# Mutational analysis of a nanobody designed against Paramecium CFAP300

The target was cilia- and flagella-associated protein 300 (CFAP300) from Paramecium.

Target sequence: MQIESDNQVTNQSYSFFRQENTILDDKKFMEILQKWGLQHSIKVSTFLFDIKFDHLNPNQFLLDLFNSKDVRGSLHYVSFKQNVLLSQIKFQPLTCKSIKLDLFDKLTEDKIVVKGHIKQCFEEQFENIQIADELRKALVLEDSEQYCVFNEADRQELLFKLFQILVLGGQLCQYEDEIQAYLDWTKYLYKNTVNARKYADKDEIYIDSYAYDIRKLENSYSSDHPQNVMYVVVNPSLRIVNIIENQWLKVW

Starting nanobody, numbered sequentially: QVQLVESGGGLVQAGGSLRLSCAASGFTSRIQAMAWFRRAPGKEREFVAAIRGSRGSTFYTDSVKGRFTISRDHAKNTVSLQMNSLRPEDTAVYYCAAYVDSGDPDYFYYIEYWGQGTRVTVSA

Folding the sequences together gives this model.
Amino acid sequence: MQIESDNQVTNQSYSFFRQENTILDDKKFMEILQKWGLQHSIKVSTFLFDIKFDHLNPNQFLLDLFNSKDVRGSLHYVSFKQNVLLSQIKFQPLTCKSIKLDLFDKLTEDKIVVKGHIKQCFEEQFENIQIADELRKALVLEDSEQYCVFNEADRQELLFKLFQILVLGGQLCQYEDEIQAYLDWTKYLYKNTVNARKYADKDEIYIDSYAYDIRKLENSYSSDHPQNVMYVVVNPSLRIVNIIENQWLKVW
Amino acid sequence: QVQLVESGGGLVQAGGSLRLSCAASGFTSRIQAMAWFRRAPGKEREFVAAIRGSRGSTFYTDSVKGRFTISRDHAKNTVSLQMNSLRPEDTAVYYCAAYVDSGDPDYFYYIEYWGQGTRVTVSA
């Protein structure tokens, strides 16, 4: 056996191939994203991969993902150094077990939402923006009573993370008086990025997806603001991975 | 009764072509996606190609890209896989899958249906 003279370490690794998706092509979704100030900030990229996903070793998958040429060329908010591979990624596994919107029943139970309407409240300041509704307080104001409506396990659900992207919007502005639009489009985004299935002859519903919150890609990316997020959703049986990005847009 | 029935398998020489077909019948809810998977002898079932949504977005595993073409006839509820430039490593049982909206607005899952498979053998 000859060792390669170019100093390459040849291990079996994942290869990724860009796939076009139509998730952001839905006319109604794009119209609502424009209303919510997200049309230029939320990004969803889809890739195929060629090797069976090893969910017990996601670190190798994620390294190969972010070192892939197709992936690097498709991402919008990462400053990759040309020809420099990442050796480290900071990430956190997310819970990806939701099959319905009942996580958000707590909003009605704790009167954040009353008869479908988002409750207004006294103004509080977050990141120099005034927040005057109970829902945004529940999402981002850690010192508020509303924040405790969702526990840490709730907040680690991918479904919750997607809801938060949509509700906070581009400018942390309240764009809806009623909760239903946020729920409907959270459902849409989740259904199009997560592989939840029921085998036809079984009573069991299951999710064939693994989700990861990407915290840091060395000096190329860091999640340093509640709206600056990157989520990776791996769908092993379909050999598909989705990357959901959002970045806080600067005013002007 | 809901059924997926594959056809078009057989024996073919390397470099040849086959067209697989999968007929979907008995479905009352919208089929969101249809896909082909394959299982080679002694191996796990692997993804080959899929077609999703009303606009017909297509997805292919890398080893078949450029050689295989998936298409869907919405009027007949059929999906086809045109397989060109076949290689011995394409030998497998090919399975059709359909992903159907649950019909329940409160839930986020698709019902997954599978066909019985059609055998493709590619000789050297």
């Amino acid at each position: 056996m000859q060792i390669e003279s170019d100093n390459q370490v040849t291990n079996q690794s994942y290869s990724f191939f860009r796939q076009e998706n139509t998730i952001l092509d839905d006319k109604k979704f794009m119209e609502i994203l424009q209303k919510w100030g997200l049309q230029h900030s939320i990004k969803v990229s889809t890739f195929l991969f060629d090797i069976k996903f090893d969910h017990l070793n996601p670190n190798q998958f994620l390294l190969d993902l972010f070192n892939s040429k197709d992936v690097r060329g498709s991402l919008h908010y990462v400053s990759f150094k040309q020809n420099v591979l990442l050796s480290q990624i900071k990430f956190q596994p997310l819970t990806c077990k939701s099959i319905k919107l009942d996580l958000f029943d707590k909003l009605t139970e704790d009167k954040i939402v009353v008869k479908g309407h988002i409750k207004q409240c006294f103004e509080e300041q977050f990141e120099n923006i005034q927040i005057a509704d109970e829902l945004r307080k529940a999402l981002v104001l850690e010192d508020s009573e509303q924040y405790c409506v969702f526990n840490e396990a709730d907040r680690q659900e991918l479904l919750f993370k997607l809801f938060q992207i949509l509700v906070l919007g581009g400018q942390l502005c309240q764009y809806e008086d009623e909760i239903q639009a946020y729920l409907d489009w959270t459902k849409y985004l989740y259904k199009n990025t997560v592989n939840a299935r029921k085998y036809a002859d079984k009573d069991e519903i299951y999710i064939d997806s693994y989700a990861y919150d990407i915290r840091k890609l060395e000096n190329s990316y860091s999640s340093d603001h509640p709206q600056n997020v990157m989520y990776v959703v791996v769908n092993p049986s379909l050999r598909i991975v989705n990357i959901i990005e959002n970045q806080w847009l600067k005013v002007w | 009764q809901v059924q997926l029935v594959e056809s078009g398998g057989g024996l073919v020489q390397a470099g040849g072509s086959l067209r697989l077909s999968c007929a979907a019948s008995g479905f009352t809810s919208r089929i969101q996606a249809m896909a082909w998977f394959r299982r080679a002898p002694g191996k796990e079932r692997e993804f080959v190609a899929a077609i999703r949504g009303s606009r017909g977005s297509t997805f292919y595993t890398d080893s078949v890209k450029g050689r295989f073409t998936i298409s869907r006839d919405h009027a007949k509820n059929t999906v086809s896989l045109q397989m060109n430039s076949l290689r011995p490593e394409d030998t497998a049982v090919y399975y059709c899958a359909a992903y159907v909206d649950s019909g329940d607005p409160d839930y986020f899952y698709y019902i997954e249906y599978w066909g019985q498979g059609t055998r493709v053998t590619v000789s050297a």

All structures and binding changes described here were computational predictions, not experimental observations.

## 1. Q32N, P105D and Y110E

The interaction made by the Q32N/P105D/Y110E mutant was predicted to gain strength over the starting design, and the mutant became the parent sequence. In CDR3, Glu110 exchanged the tyrosine's packing against target Lys191 for a salt bridge with target Arg197, keeping the backbone hydrogen bonds to target Ala196 and Lys198. Asp105 retained the proline's backbone bond to target Lys187, while CDR1 position 32 formed no lasting contact before or after. Added negative charge probably suited this basic surface, although binder Asp101 lost its salt bridge with target Lys191.

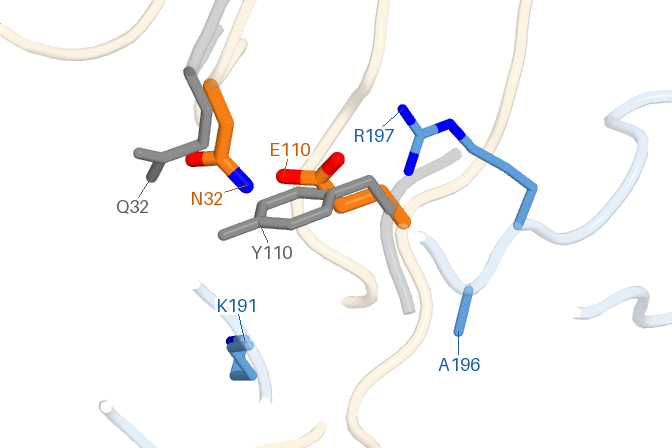
Y110E and Q32N, with old side chains in gray, new ones in orange, and target Lys191, Ala196 and Arg197 in blue. Here and below, any dashes link polar atoms that lie close in one sampled model; the text follows the consensus of the predictions, so the two can differ.

## 2. R52I, R55K and E110W

Carrying R52I, R55K and E110W, the modelled complex appeared less stable than that of the parent sequence, which was retained. Trp110 rested against target Lys191 but could not form the salt bridge with target Arg197. In CDR2, Lys55 lost the arginine's pairing with target Asp25. These losses may have outweighed any benefit of Ile52, which removed a positive charge near target Arg197.

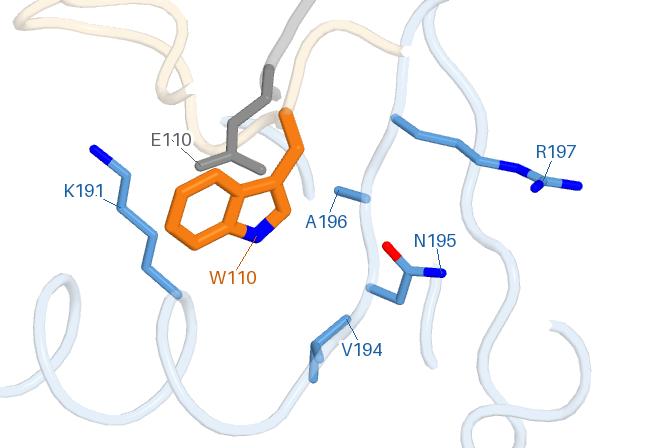
E110W beside target Lys191, Ala196 and Arg197.

## 3. Y107F, Y109K and Y113D

Judged against the parent sequence, the Y107F/Y109K/Y113D mutant's predicted hold was far looser, and it was discarded. Tyr107 had contacted target Ile99 and Lys100, Tyr109 had lain against target Ala196, Arg197, Lys198 and Ile205, and Tyr113 had met target Ala200. The mutant could not be placed reliably, so its contacts were unknown. Replacing an aromatic ring with lysine among basic residues was one plausible liability.

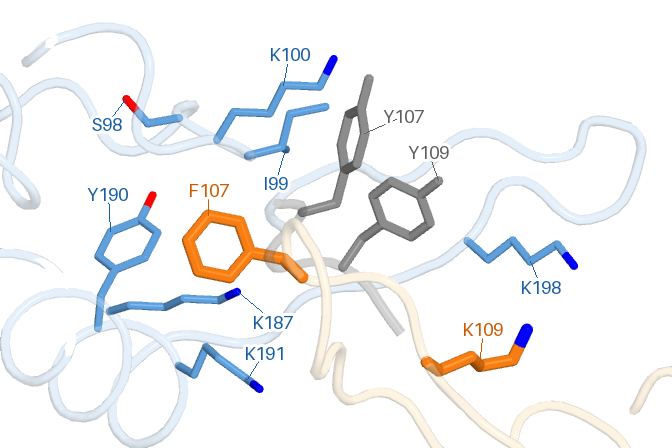
Y107F and Y109K with target Ile99, Lys100, Tyr190 and Lys198.

## 4. D106T, E110Y and I111R

With D106T, E110Y and I111R, binding was expected to be much poorer, so the parent sequence stood. Tyr110 gave up the salt bridge with target Arg197, and Arg111 replaced packing against target Ala200 with a positive charge near target Lys198. Although Thr106 gained contact with target Lys100, every mutation made the loop less negative, which probably disfavored it here.

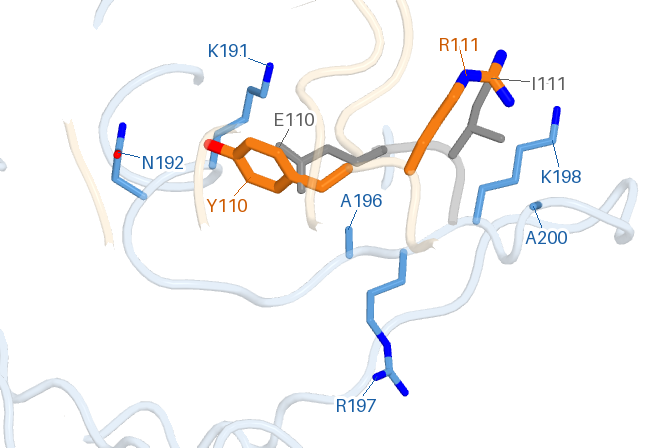
E110Y and I111R near target Arg197, Lys198 and Ala200.

## 5. R52I, G103D and Y107E

The computed interaction of the R52I/G103D/Y107E mutant gained strength over the parent sequence, and all three mutations were carried forward. Glu107 lost the tyrosine's contact with target Ile99 but stayed against target Lys100, now forming a salt bridge. Ile52 removed the like charge near target Arg197 and met hydrophobic target Ile240, whereas position 103 still had no consistent partner. Better charge matching was a likely contributor, but the nanobody also shifted on the target, and no single mutation could be credited.

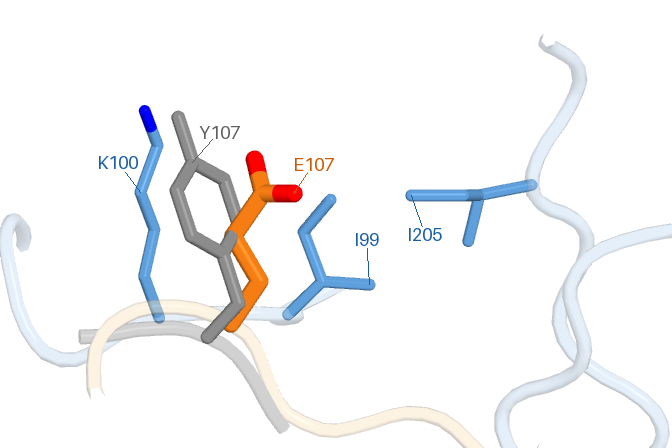
Y107E with target Ile99, Lys100 and Ile205.

## 6. T58N and E110D

Carrying T58N and E110D, the modelled complex appeared about as stable as that of the parent sequence, and neither mutation was adopted. Binder residue 58 only grazed target Leu48 in either form. The shorter Asp110 kept both backbone bonds but lacked the salt bridge with target Arg197, suggesting that negative charge here mattered more than that particular pairing.

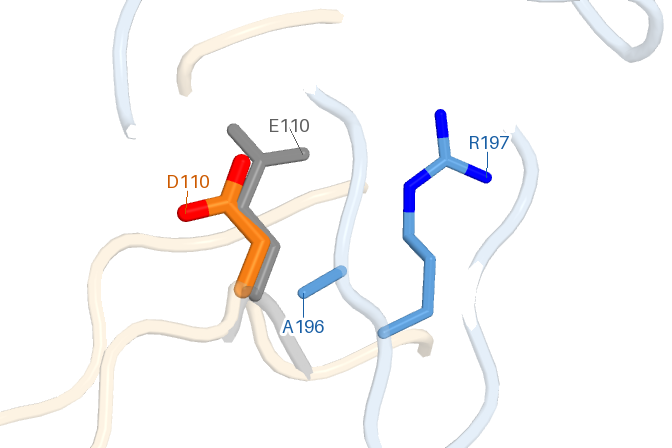
E110D beside target Ala196 and Arg197.

## 7. F59V and S102N

Relative to the parent sequence, the predicted hold of the F59V/S102N mutant was far firmer, and it became the new parent. In CDR2, Val59 preserved the phenylalanine's packing against target Leu48 but not target Arg239. Position 102 made no persistent contact in either form, and binder Phe108 lost touch with target Leu159. A smaller hydrophobic residue may have fitted the target strand more easily, but these contacts did not explain so large a gain.

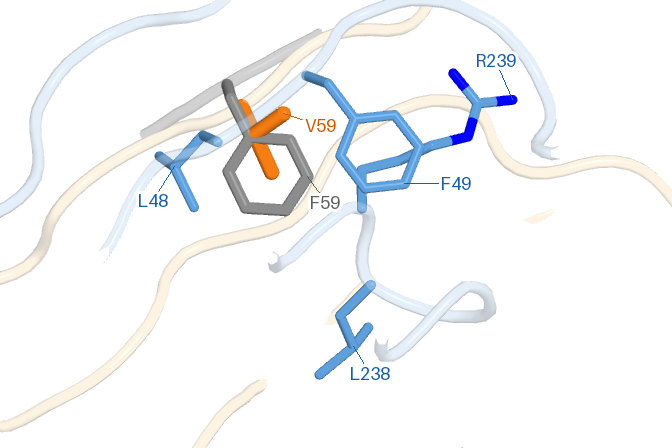
F59V with target Leu48, Phe49, Leu238 and Arg239.

## 8. V59F, I111E and E112I

Introducing V59F, I111E and E112I was predicted to make binding much poorer, and the mutant was set aside. In the parent sequence, Val59 had contacted target Leu48, and Ile111 target Lys198 and Ala200. Glu112 had lain against target Tyr199 and hydrogen-bonded to target Tyr206, a bond that an isoleucine side chain could not supply. No dependable structure emerged to distinguish among these changes.

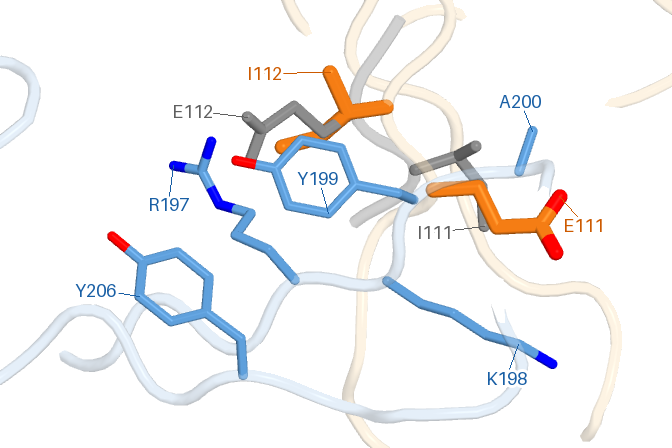
E112I and I111E with target Lys198, Tyr199, Ala200 and Tyr206.

## 9. Y109F, E110Y and E112L

The predicted interaction of the Y109F/E110Y/E112L mutant lost considerable strength against the parent sequence, which was kept. Its binding geometry was too uncertain to interpret. Besides the Tyr109 hydroxyl, it lacked the two carboxylates that had engaged target Arg197 and Tyr206, a plausible source of the decline.

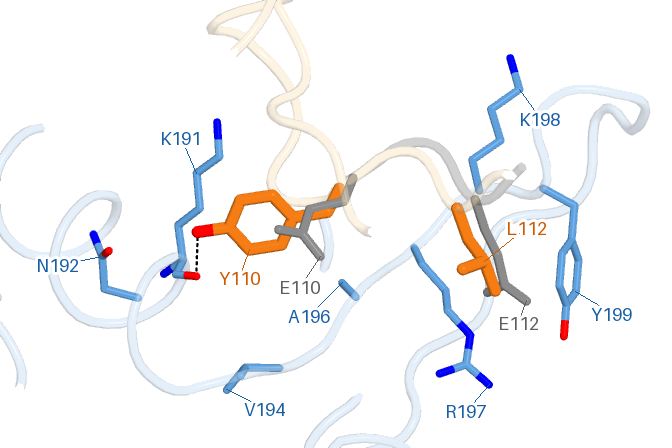
E112L and E110Y near target Lys191, Arg197 and Tyr199.

## 10. D106Q, F108V and E110I

With D106Q, F108V and E110I, the computed complex appeared far less stable, leaving the parent sequence unchanged. Val108 kept most of the phenylalanine's contacts but no longer reached target Lys191. Ile110 touched target Arg197 without pairing with its charge. A new backbone bond from Gln106 to target Leu101 apparently could not offset the removal of an aromatic ring and two acidic groups.

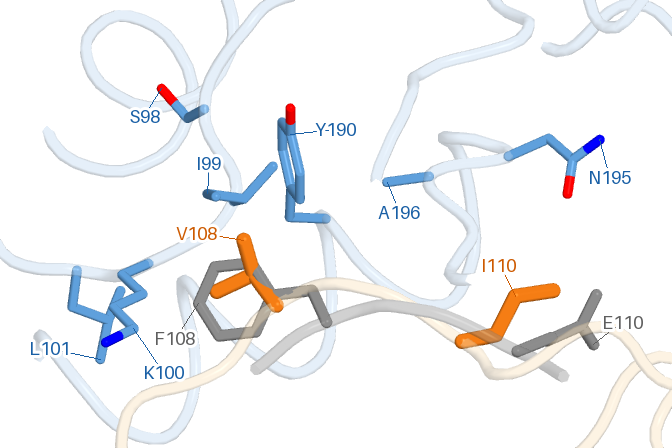
F108V and E110I with target Ile99, Leu101, Tyr190 and Ala196.

## 11. I52R, V59F and E110F

Compared with the parent sequence, the I52R/V59F/E110F mutant had a much looser modelled hold and was not retained. Arg52 lost the isoleucine's contact with target Ile240, Phe59 moved from target Leu48 to Gln19 and Ile240, and Phe110 traded its salt bridge for packing against target Lys191. The nanobody shifted, forming salt bridges elsewhere but losing framework hydrogen bonds to target Arg239 and Asp50, which may have added to the cost.

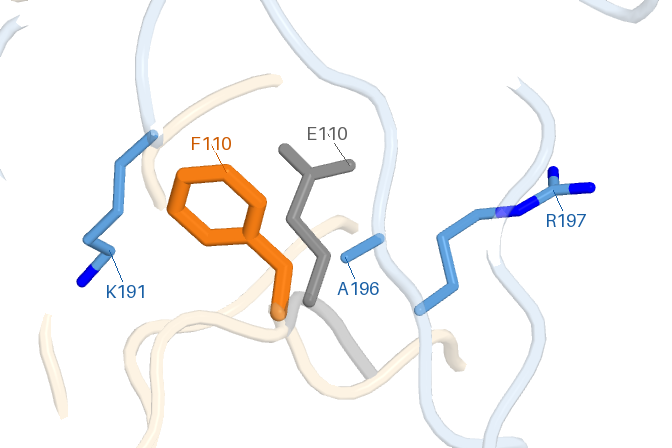
E110F beside target Lys191, Ala196 and Arg197.

## 12. A33M, V59F and E110W

Binding after A33M, V59F and E110W was expected to be far poorer than for the parent sequence, which remained in place. Met33 in CDR1 packed more closely against target Leu238, Phe59 additionally reached target Gln19 and Ile240, and Trp110 hydrogen-bonded to the backbone of target Lys191. However, the salt bridge with target Arg197 disappeared, as did the contacts of binder Ile52 and Thr61. Extra bulk seemed a poor substitute for these interactions.

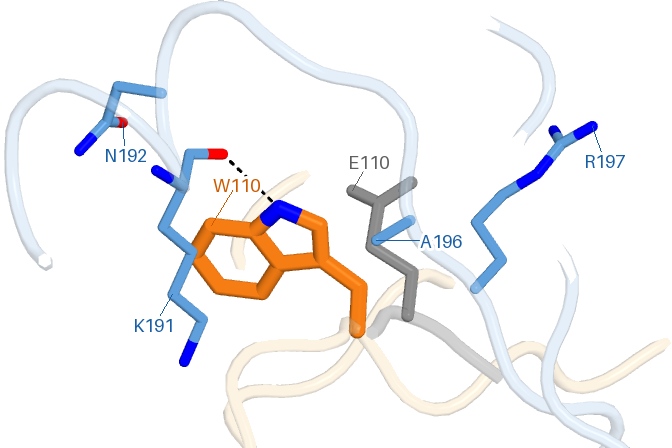
E110W with target Lys191, Asn192, Ala196 and Arg197.

## 13. A50W, S57L and E112S

The interaction of the A50W/S57L/E112S mutant was predicted to weaken greatly against the parent sequence, and the mutations were dropped. Ser112 preserved the backbone bonds to target Lys198 and Ala200 but lost contact with target Tyr199 and Tyr206. Leu57 stayed against target Gln19. Trp50 pressed against target Leu238 while binder Phe47 lost that contact, so CDR2 crowding may also have contributed.

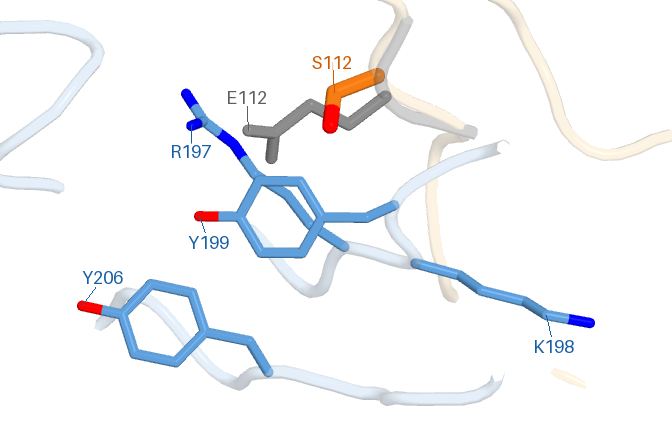
E112S near target Arg197, Lys198, Tyr199 and Tyr206.

## 14. R55K, D106T and E110R

Carrying R55K, D106T and E110R, the modelled complex appeared much less stable than that of the parent sequence, and the mutant was rejected. Arg110 kept its backbone bonds but put a positive charge where glutamate had paired with target Arg197, which now paired with binder Glu112. Lys55 lost the arginine's salt bridge with target Glu20, while position 106 remained peripheral. Poorer charge complementarity was a reasonable explanation.

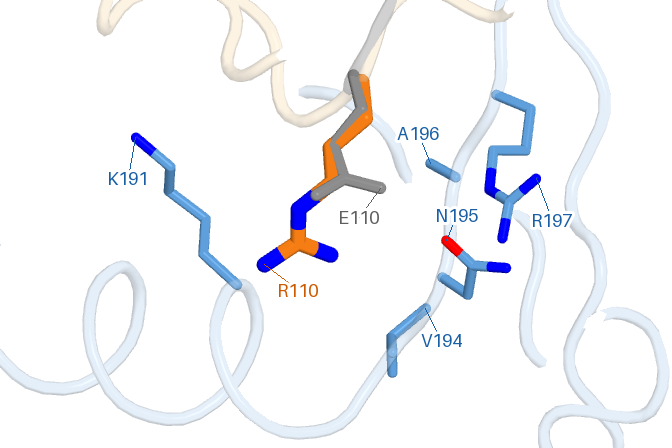
E110R beside target Lys191, Ala196 and Arg197.

## The resulting design and the target's preferences

The best design was mutant 7, predicted to bind far more strongly than the starting nanobody. It carried Q32N, R52I, F59V, S102N, G103D, P105D, Y107E and Y110E.

Final sequence: QVQLVESGGGLVQAGGSLRLSCAASGFTSRINAMAWFRRAPGKEREFVAAIIGSRGSTVYTDSVKGRFTISRDHAKNTVSLQMNSLRPEDTAVYYCAAYVDNDDDDEFYEIEYWGQGTRVTVSA

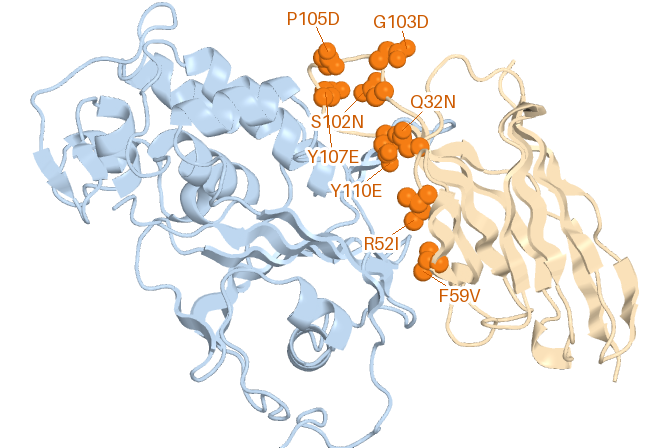
The whole final complex, with the target in pale blue, the binder in pale orange, and side chains differing from the start as orange spheres.

Because mutations always came in groups, preferences at single positions remained inferences. The predictions favored an acidic CDR3 whose backbone, at positions 110 and 112, paired with target residues 196 to 200. They favored glutamate at 107 beside target Lys100, glutamate or aspartate at 110 near target Arg197, and glutamate at 112 reaching target Tyr206. Between these charges, binder Phe108, Tyr109 and Ile111 supplied aromatic and aliphatic packing. In CDR2, the preferred combination placed Ile52 against target Ile240, a compact Val59 against target Leu48, and Arg55 near an acidic partner.

The predictions disfavored designs with positive charge at binder positions 109 to 111, hydrophobic residues at 110, a smaller side chain at 108, loss of Glu112, or bulky aromatic residues at 50 and 59.